# Mutating a minibinder against a C-type lectin domain

The target is a C-type lectin domain-containing protein from Pleocyemata.

Target sequence: MGSNTVLASVKSPDIHRDIYEYIIAYGLGGSFWLGASDVAVEGDWHWMDGSRVARGTPYWAIHSSFTGWIQEPDGGAEENCLALDSSMKYYFNDLSCSLLHHAVCEERL

Starting binder sequence: NPDRRGPIVSITTVEGLRLEVRKYRSYYVLYVFALDDDEPIHHRILDSLAELDVYMRAAIDAAKEQLQ

Structure prediction before any mutation:
């Protein structure tokens, strides 16, 4: 991506589905970084434009554990970056920023 | 963008919400709306229509919580 591109903000169901369709149609695989973090205040996720990431469903993944269902984000202070997680049907998950993943980018206006 | 959504498989009104299931090539999406709105409150990507029974209650409850 060029200097006028940034990691994408996914704020609508239609955008989420468009990205999902692209990934599936081209067989890309792997997880994809989005443009949000909680590094400034743990648990307080913001997109690149400063707006707050919606909490819970539908965007954040839900997965099972031995004690029941767990709602993302649950990673704490060491998982401060946001991805479309391939292991969770490309729903949102908080992952360590040191991981190597693809990126979804959008053009900055 | 409602114009780019796949064809409707079903439309249901339940508990004051409009639910649309739409077909895409290898999956479905459940959309939940307020009755007079075209912007979904909630959505769920489904691998099959069998998953609809699994997730419908949760989707309804999530949408109601967002409307409060």
């Amino acid at each position: 991506m060029g200097s006028n591109t940034v990691l994408a903000s996914v704020k609508s169901p239609d955008i989420h589905r468009d990205i999902y369709e692209y990934i599936i149609a081209y067989g890309l695989g792997g997880s994809f970084w989005l443009g949000a973090s909680d590094v400034a205040v743990e648990g307080d996720w913001h997109w690149m434009d400063g707006s707050r990431v919606a909490r819970g469903t539908p965007y954040w993944a839900i997965h099972s554990s031995f004690t029941g269902w767990i709602q993302e984000p649950d990673g704490g202070a060491e998982e401060n970056c946001l991805a479309l997680d391939s292991s969770m049907k490309y729903y949102f998950n908080d992952l360590s920023c040191s991981l190597l993943h693809h990126a979804v980018c959008e053009e900055r206006l | 963008n409602p114009d780019r959504r796949g064809p409707i498989v079903s439309i249901t009104t339940v508990e004051g919400l409009r639910l649309e299931v739409r077909k895409y090539r290898s999956y479905y999406v459940l959309y939940v709306f307020a009755l007079d709105d075209d912007e979904p409150i909630h959505h769920r990507i489904l691998d099959s229509l069998a998953e609809l029974d699994v997730y419908m209650r949760a989707a309804i409850d999530a949408a109601k919580e967002q409307l409060q």

All structures here are computed, and each effect on binding is estimated from those models rather than measured.

1. Mutating the starting binder with R5N and E39L is predicted to diminish binding. Binder Arg5 forms a salt bridge with target Asp14, which neutral asparagine cannot reproduce, while Glu39 only grazes target Ser12 and Pro13. The variant has no reliable modelled pose, so the lost charge pair is only a possible cause. The starting design remains the reference.

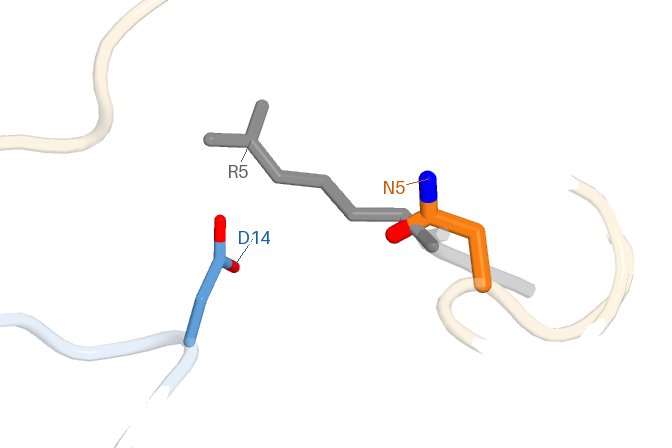
R5N beside target Asp14, with the old side chain gray, the new one orange and target residues blue. Here and below, any dashes link polar atoms that lie close in one sampled model; only those that persist from model to model count as bonds in the text.

2. The variant with R4N and H43V scores below the reference. Binder His43, on a strand, hydrogen-bonds to target His16 and lies against Pro13, Pro58 and Tyr59; Arg4 makes only marginal contact. Valine is shorter and has no polar side-chain group, which may matter here, but the model cannot place this variant with confidence.

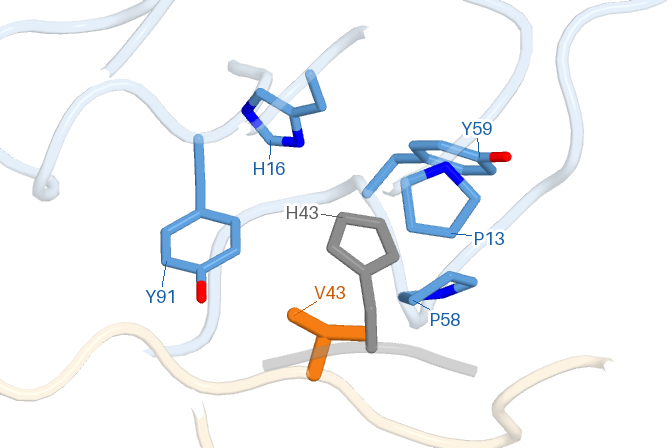
H43V with target Pro13, His16, Pro58, Tyr59 and Tyr91.

3. Together, I45Y and A62F are predicted to boost binding. On the binder's strand, Ile45 touches target Tyr20 and makes a backbone hydrogen bond to Tyr91. Tyrosine keeps both, extends its packing to target His16, Arg17 and Tyr91, and adds hydrogen bonds to His16 and the Arg17 backbone. On the helix, Ala62 hardly reaches target Thr57, whereas phenylalanine rests against Thr57, Ile62, Trp69 and Gln71. Both rings plausibly fill underused space, and this variant becomes the reference.

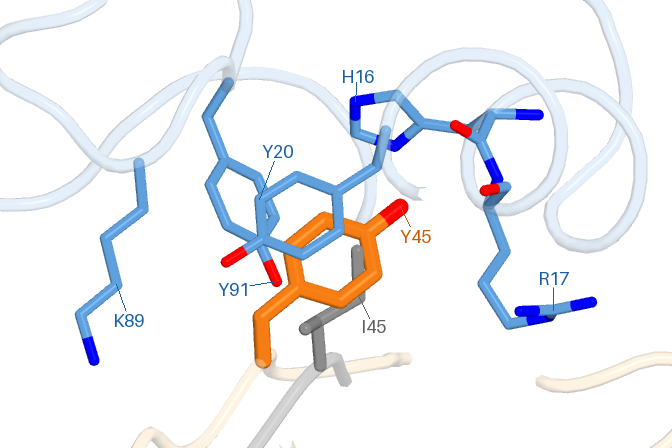
I45Y among target His16, Arg17, Tyr20, Lys89 and Tyr91.

4. With R25E, Y27N and Q66L, the design is much less likely to bind, by the model, and has no dependable pose. Binder Tyr27 hydrogen-bonds to target Arg17 and Glu21 and leans on Tyr20, a span that asparagine is probably too short to cover. R25E also puts a negative charge near target Glu21, and Q66L removes an amide next to target Thr57.

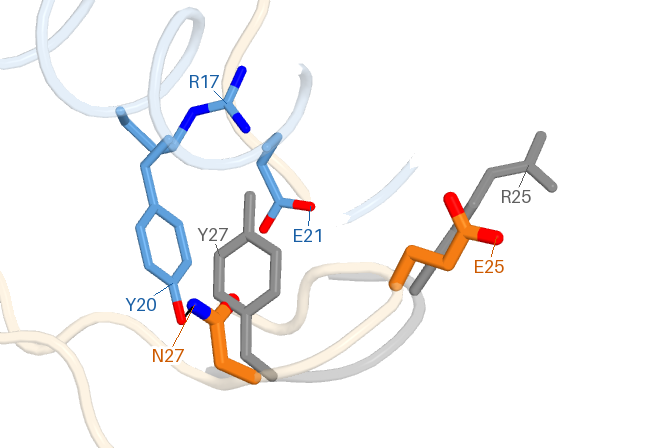
Y27N and R25E near target Arg17, Tyr20 and Glu21.

5. Y24W and F62I give what is expected to be a far weaker binder. In the reference, Tyr24 lies against target Arg17, and Phe62 covers the patch around target Ile62 and Trp69. Isoleucine may lack the ring's reach, or tryptophan may crowd the loop; with no trustworthy pose, the question stays open.

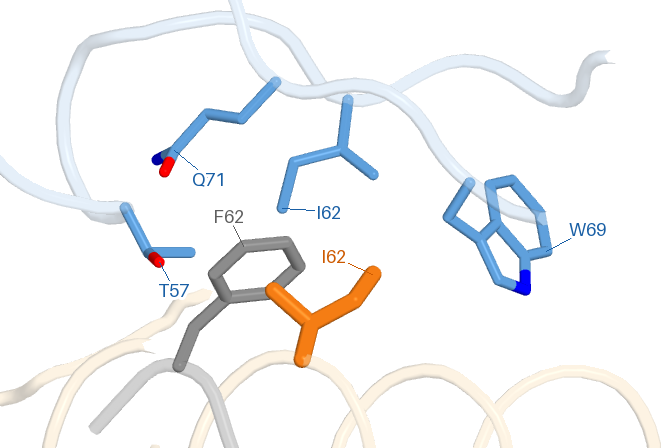
F62I with target Thr57, Ile62, Trp69 and Gln71.

6. The combination of H43Q, R44Q and A58P scores above the reference. Binder Gln43 trades histidine's hydrogen bond to target His16 for one to the Pro13 backbone, and keeps its main-chain bond to Tyr91. Gln44 largely gives up arginine's packing against target Ile62 and Tyr91, while Pro58 touches target Trp69 as alanine did. Elsewhere, binder Tyr55 reaches target Lys89 and Phe62 reaches Ile70, so a better-seated helix may explain the gain. All three mutations are carried forward.

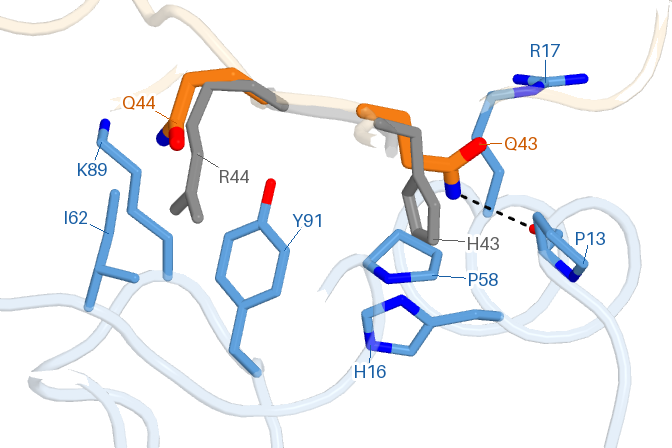
H43Q and R44Q with target Pro13, His16, Arg17, Pro58, Ile62, Lys89 and Tyr91.

7. R25L, Y55I and P58I are predicted to diminish binding sharply, leaving no credible pose. Binder Arg25 only brushes target Glu21, but Tyr55 and Pro58 both meet target Trp69, and Tyr55 also lies along Lys89. Two branched side chains may fit this face of the helix poorly.

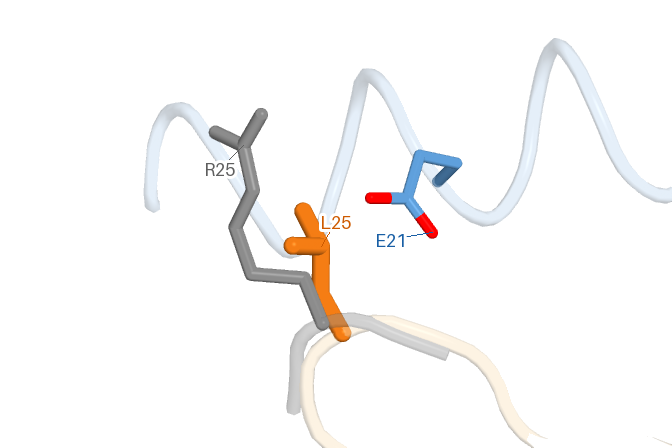
R25L near target Glu21.

8. A variant carrying I41L, E51L and Q66L scores far below the reference. Binder Leu51 loses glutamate's salt bridge with target Lys89. Leu66 shifts toward target Arg55, giving up glutamine's hydrogen bond to the Thr57 backbone, and Leu41 no longer makes isoleucine's main-chain bond to that same threonine. Nonpolar contact appears to be a poor exchange for these directed interactions.

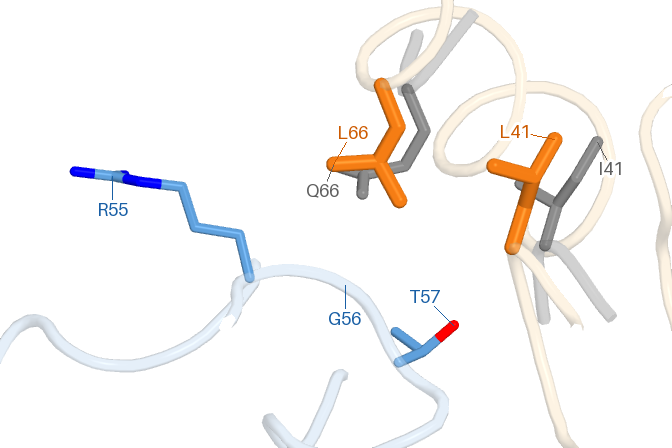
Q66L and I41L beside target Arg55, Gly56 and Thr57.

9. I11E with I41V makes the design more likely to bind, by the model. Binder position 11 has no lasting target contact with either side chain, and Val41 retains the backbone hydrogen bond to target Thr57. Valine, like isoleucine, branches at the β-carbon and suits a strand. The new contact between binder Glu39 and target Pro13 does little to explain the gain. This variant is the new reference.

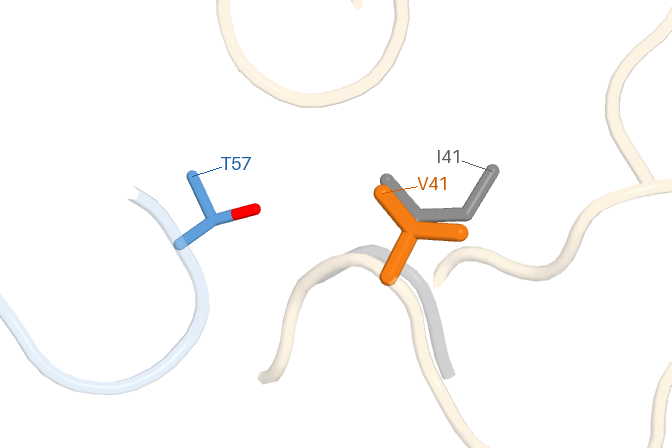
I41V beside target Thr57.

10. Introducing Y24L, Y27R and E51D is expected to yield a much weaker binder, and its pose is uncertain. Arginine at binder position 27 would replace a hydrogen-bonding ring with a positive charge near target Arg17, the residue that Tyr24 also touches. Asp51 keeps glutamate's charge but may fall short of target Lys89.

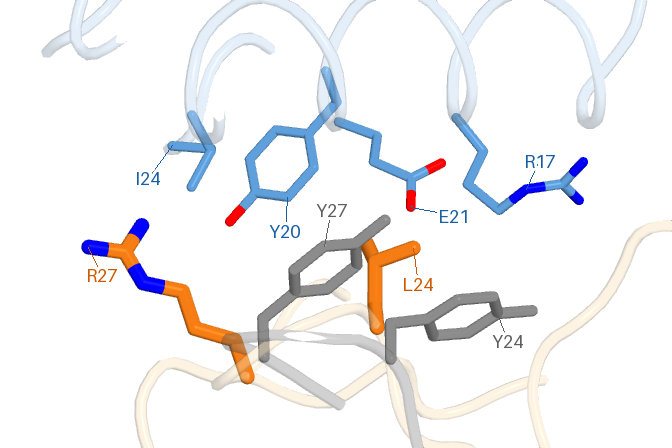
Y27R and Y24L with target Arg17, Tyr20, Glu21 and Ile24.

11. The pair Q43H and Y55I scores well below the reference. Binder His43 recovers its earlier contacts, including the hydrogen bond to target His16, but loses glutamine's bond to the Pro13 backbone. Ile55 still touches target Trp69 yet no longer reaches Lys89. Since histidine served in earlier references, the loss of tyrosine is a reasonable suspect, though it is not tested alone.

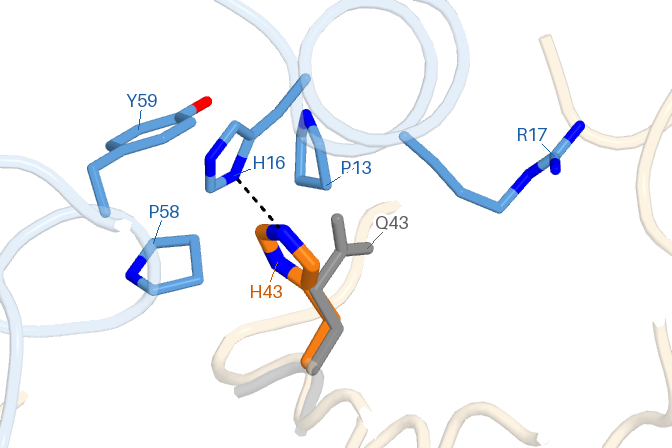
Q43H with target Pro13, His16, Arg17, Pro58 and Tyr59.

12. Binding is predicted to diminish greatly with R4Q and Y31L. In the current reference, binder Arg4 forms a salt bridge with target Asp18, which neutral glutamine merely grazes. Leu31 loses tyrosine's light contact with target Arg17, and binder Tyr27 loses its hydrogen bond to that arginine. The binder's grip on this target helix seems to loosen.

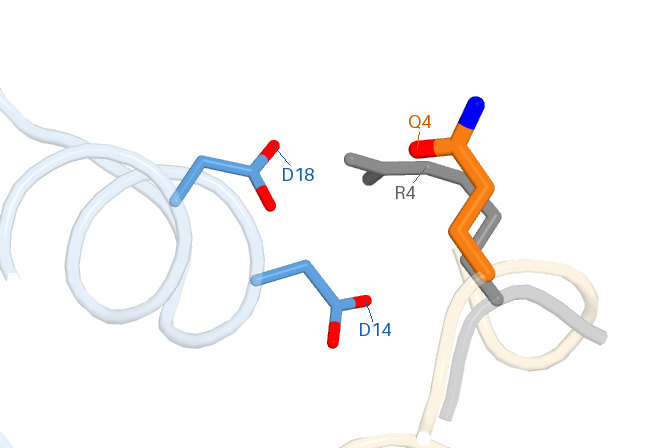
R4Q near target Asp14 and Asp18.

13. N1R and P40A leave the design less likely to bind, by the model. Binder residue 1 keeps its hydrogen bond to target Asp14, which uses the binder's backbone. Ala40, however, loses proline's contact with target Pro13, as does neighboring Glu39, and the salt bridge from binder Arg5 to Asp14 disappears. The rigid proline may help hold its loop against the target.

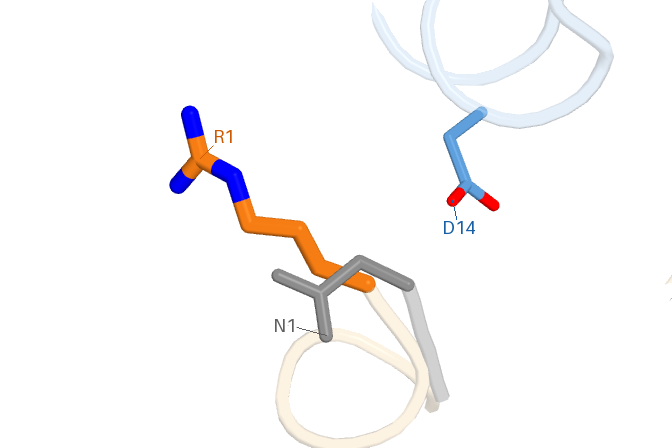
N1R beside target Asp14.

14. With Y24M and M56A, the design is expected to be a stronger binder. Flexible Met24 lies against target Arg17 as tyrosine did, and binder position 56 makes no stable target contact before or after. Binder Arg4 gains contact with target Asp14 and a backbone hydrogen bond to Arg17, and Tyr27 reaches target Ile24, although Arg5 loses its salt bridge. The benefit may therefore be indirect. Both mutations join the reference.

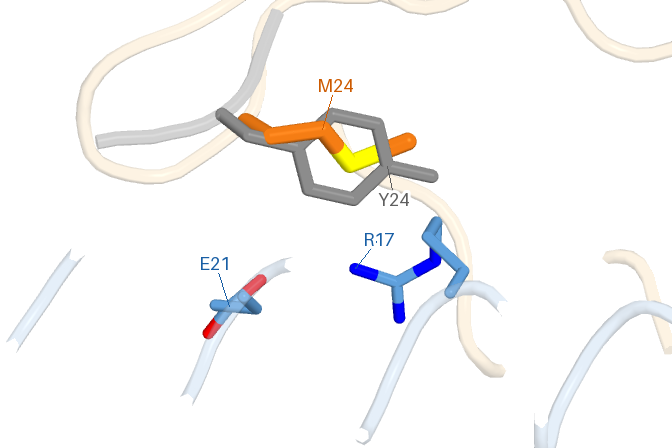
Y24M with target Arg17 and Glu21.

15. R25S, E51R and Q66A put the score far below that of the reference, with no convincing pose. Binder Arg25 is peripheral, but Arg51 would turn the salt bridge with target Lys89 into a meeting of like charges. Ala66 cannot supply glutamine's hydrogen bonds to the backbone of target Arg55 and Thr57. Either change could account for the drop.

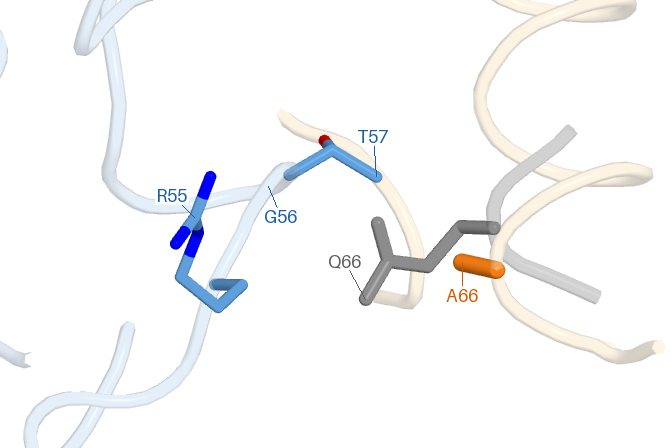
Q66A beside target Arg55, Gly56 and Thr57.

16. Q44I and Q66H are predicted to diminish binding substantially. Binder position 44 stays in marginal contact, while His66 loses glutamine's hydrogen bonds and only skims target Arg55 and Thr57. Binder His42 also parts from target Pro58 and Tyr91. Histidine is polar, but its ring probably cannot match the reach and geometry of the amide.

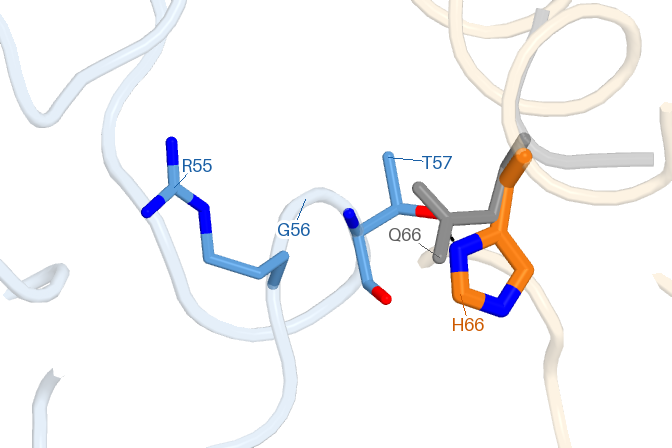
Q66H beside target Arg55, Gly56 and Thr57.

17. The R25N and Y27W variant is far less likely to bind, by the model. Binder Asn25 gains a hydrogen bond to target Glu21. Trp27 lies against target Arg17, Tyr20 and Glu21, but lacks tyrosine's hydrogen bonds to Arg17 and Glu21 and its contact with Ile24. An aromatic ring alone seems insufficient here, which suggests a role for the hydroxyl.

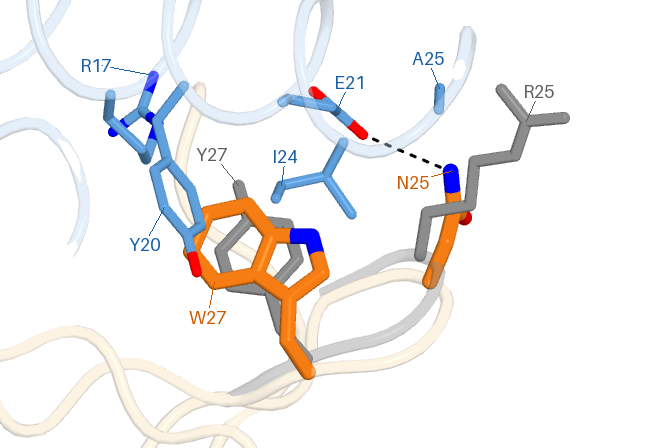
Y27W and R25N with target Arg17, Tyr20, Glu21, Ile24 and Ala25.

The best design is variant 14, which scores far above the start and has a confidently predicted interface. It carries I11E, Y24M, I41V, H43Q, R44Q, I45Y, M56A, A58P and A62F.

Final binder sequence: NPDRRGPIVSETTVEGLRLEVRKMRSYYVLYVFALDDDEPVHQQYLDSLAELDVYARPAIDFAKEQLQ

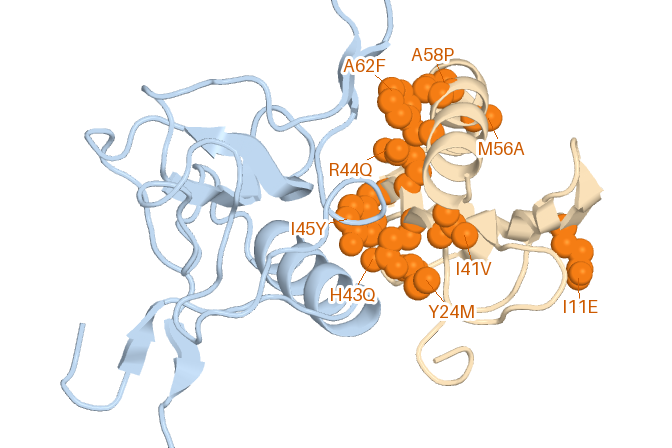
The final complex, with the target pale blue, the binder pale orange and side chains that differ from the start as orange spheres.

Because every variant combines mutations, the needs of individual positions are inferences. The predictions favor a binder strand that makes backbone hydrogen bonds to target Thr57 and Tyr91, through Val41, Gln43 and Tyr45, with Pro40 against target Pro13. Along the target helix bearing Arg17, Tyr20 and Glu21, they favor tyrosines at binder positions 27 and 45, which both pack and hydrogen-bond, with Met24 alongside. On the binder's helix, they favor Tyr55, Pro58 and Phe62 as nonpolar cover for target Trp69, and a glutamine at 66 to bond with the backbone of target Arg55 and Thr57.

The favored charges are complementary: binder Arg4 opposite target Asp18, and binder Asp47 and Glu51 opposite target Lys89. The models argue against neutralizing the charge at binder position 4, altering Glu51, exchanging Tyr55 or Phe62 for isoleucine, and replacing Tyr27 or Gln66, even with side chains that seem chemically similar.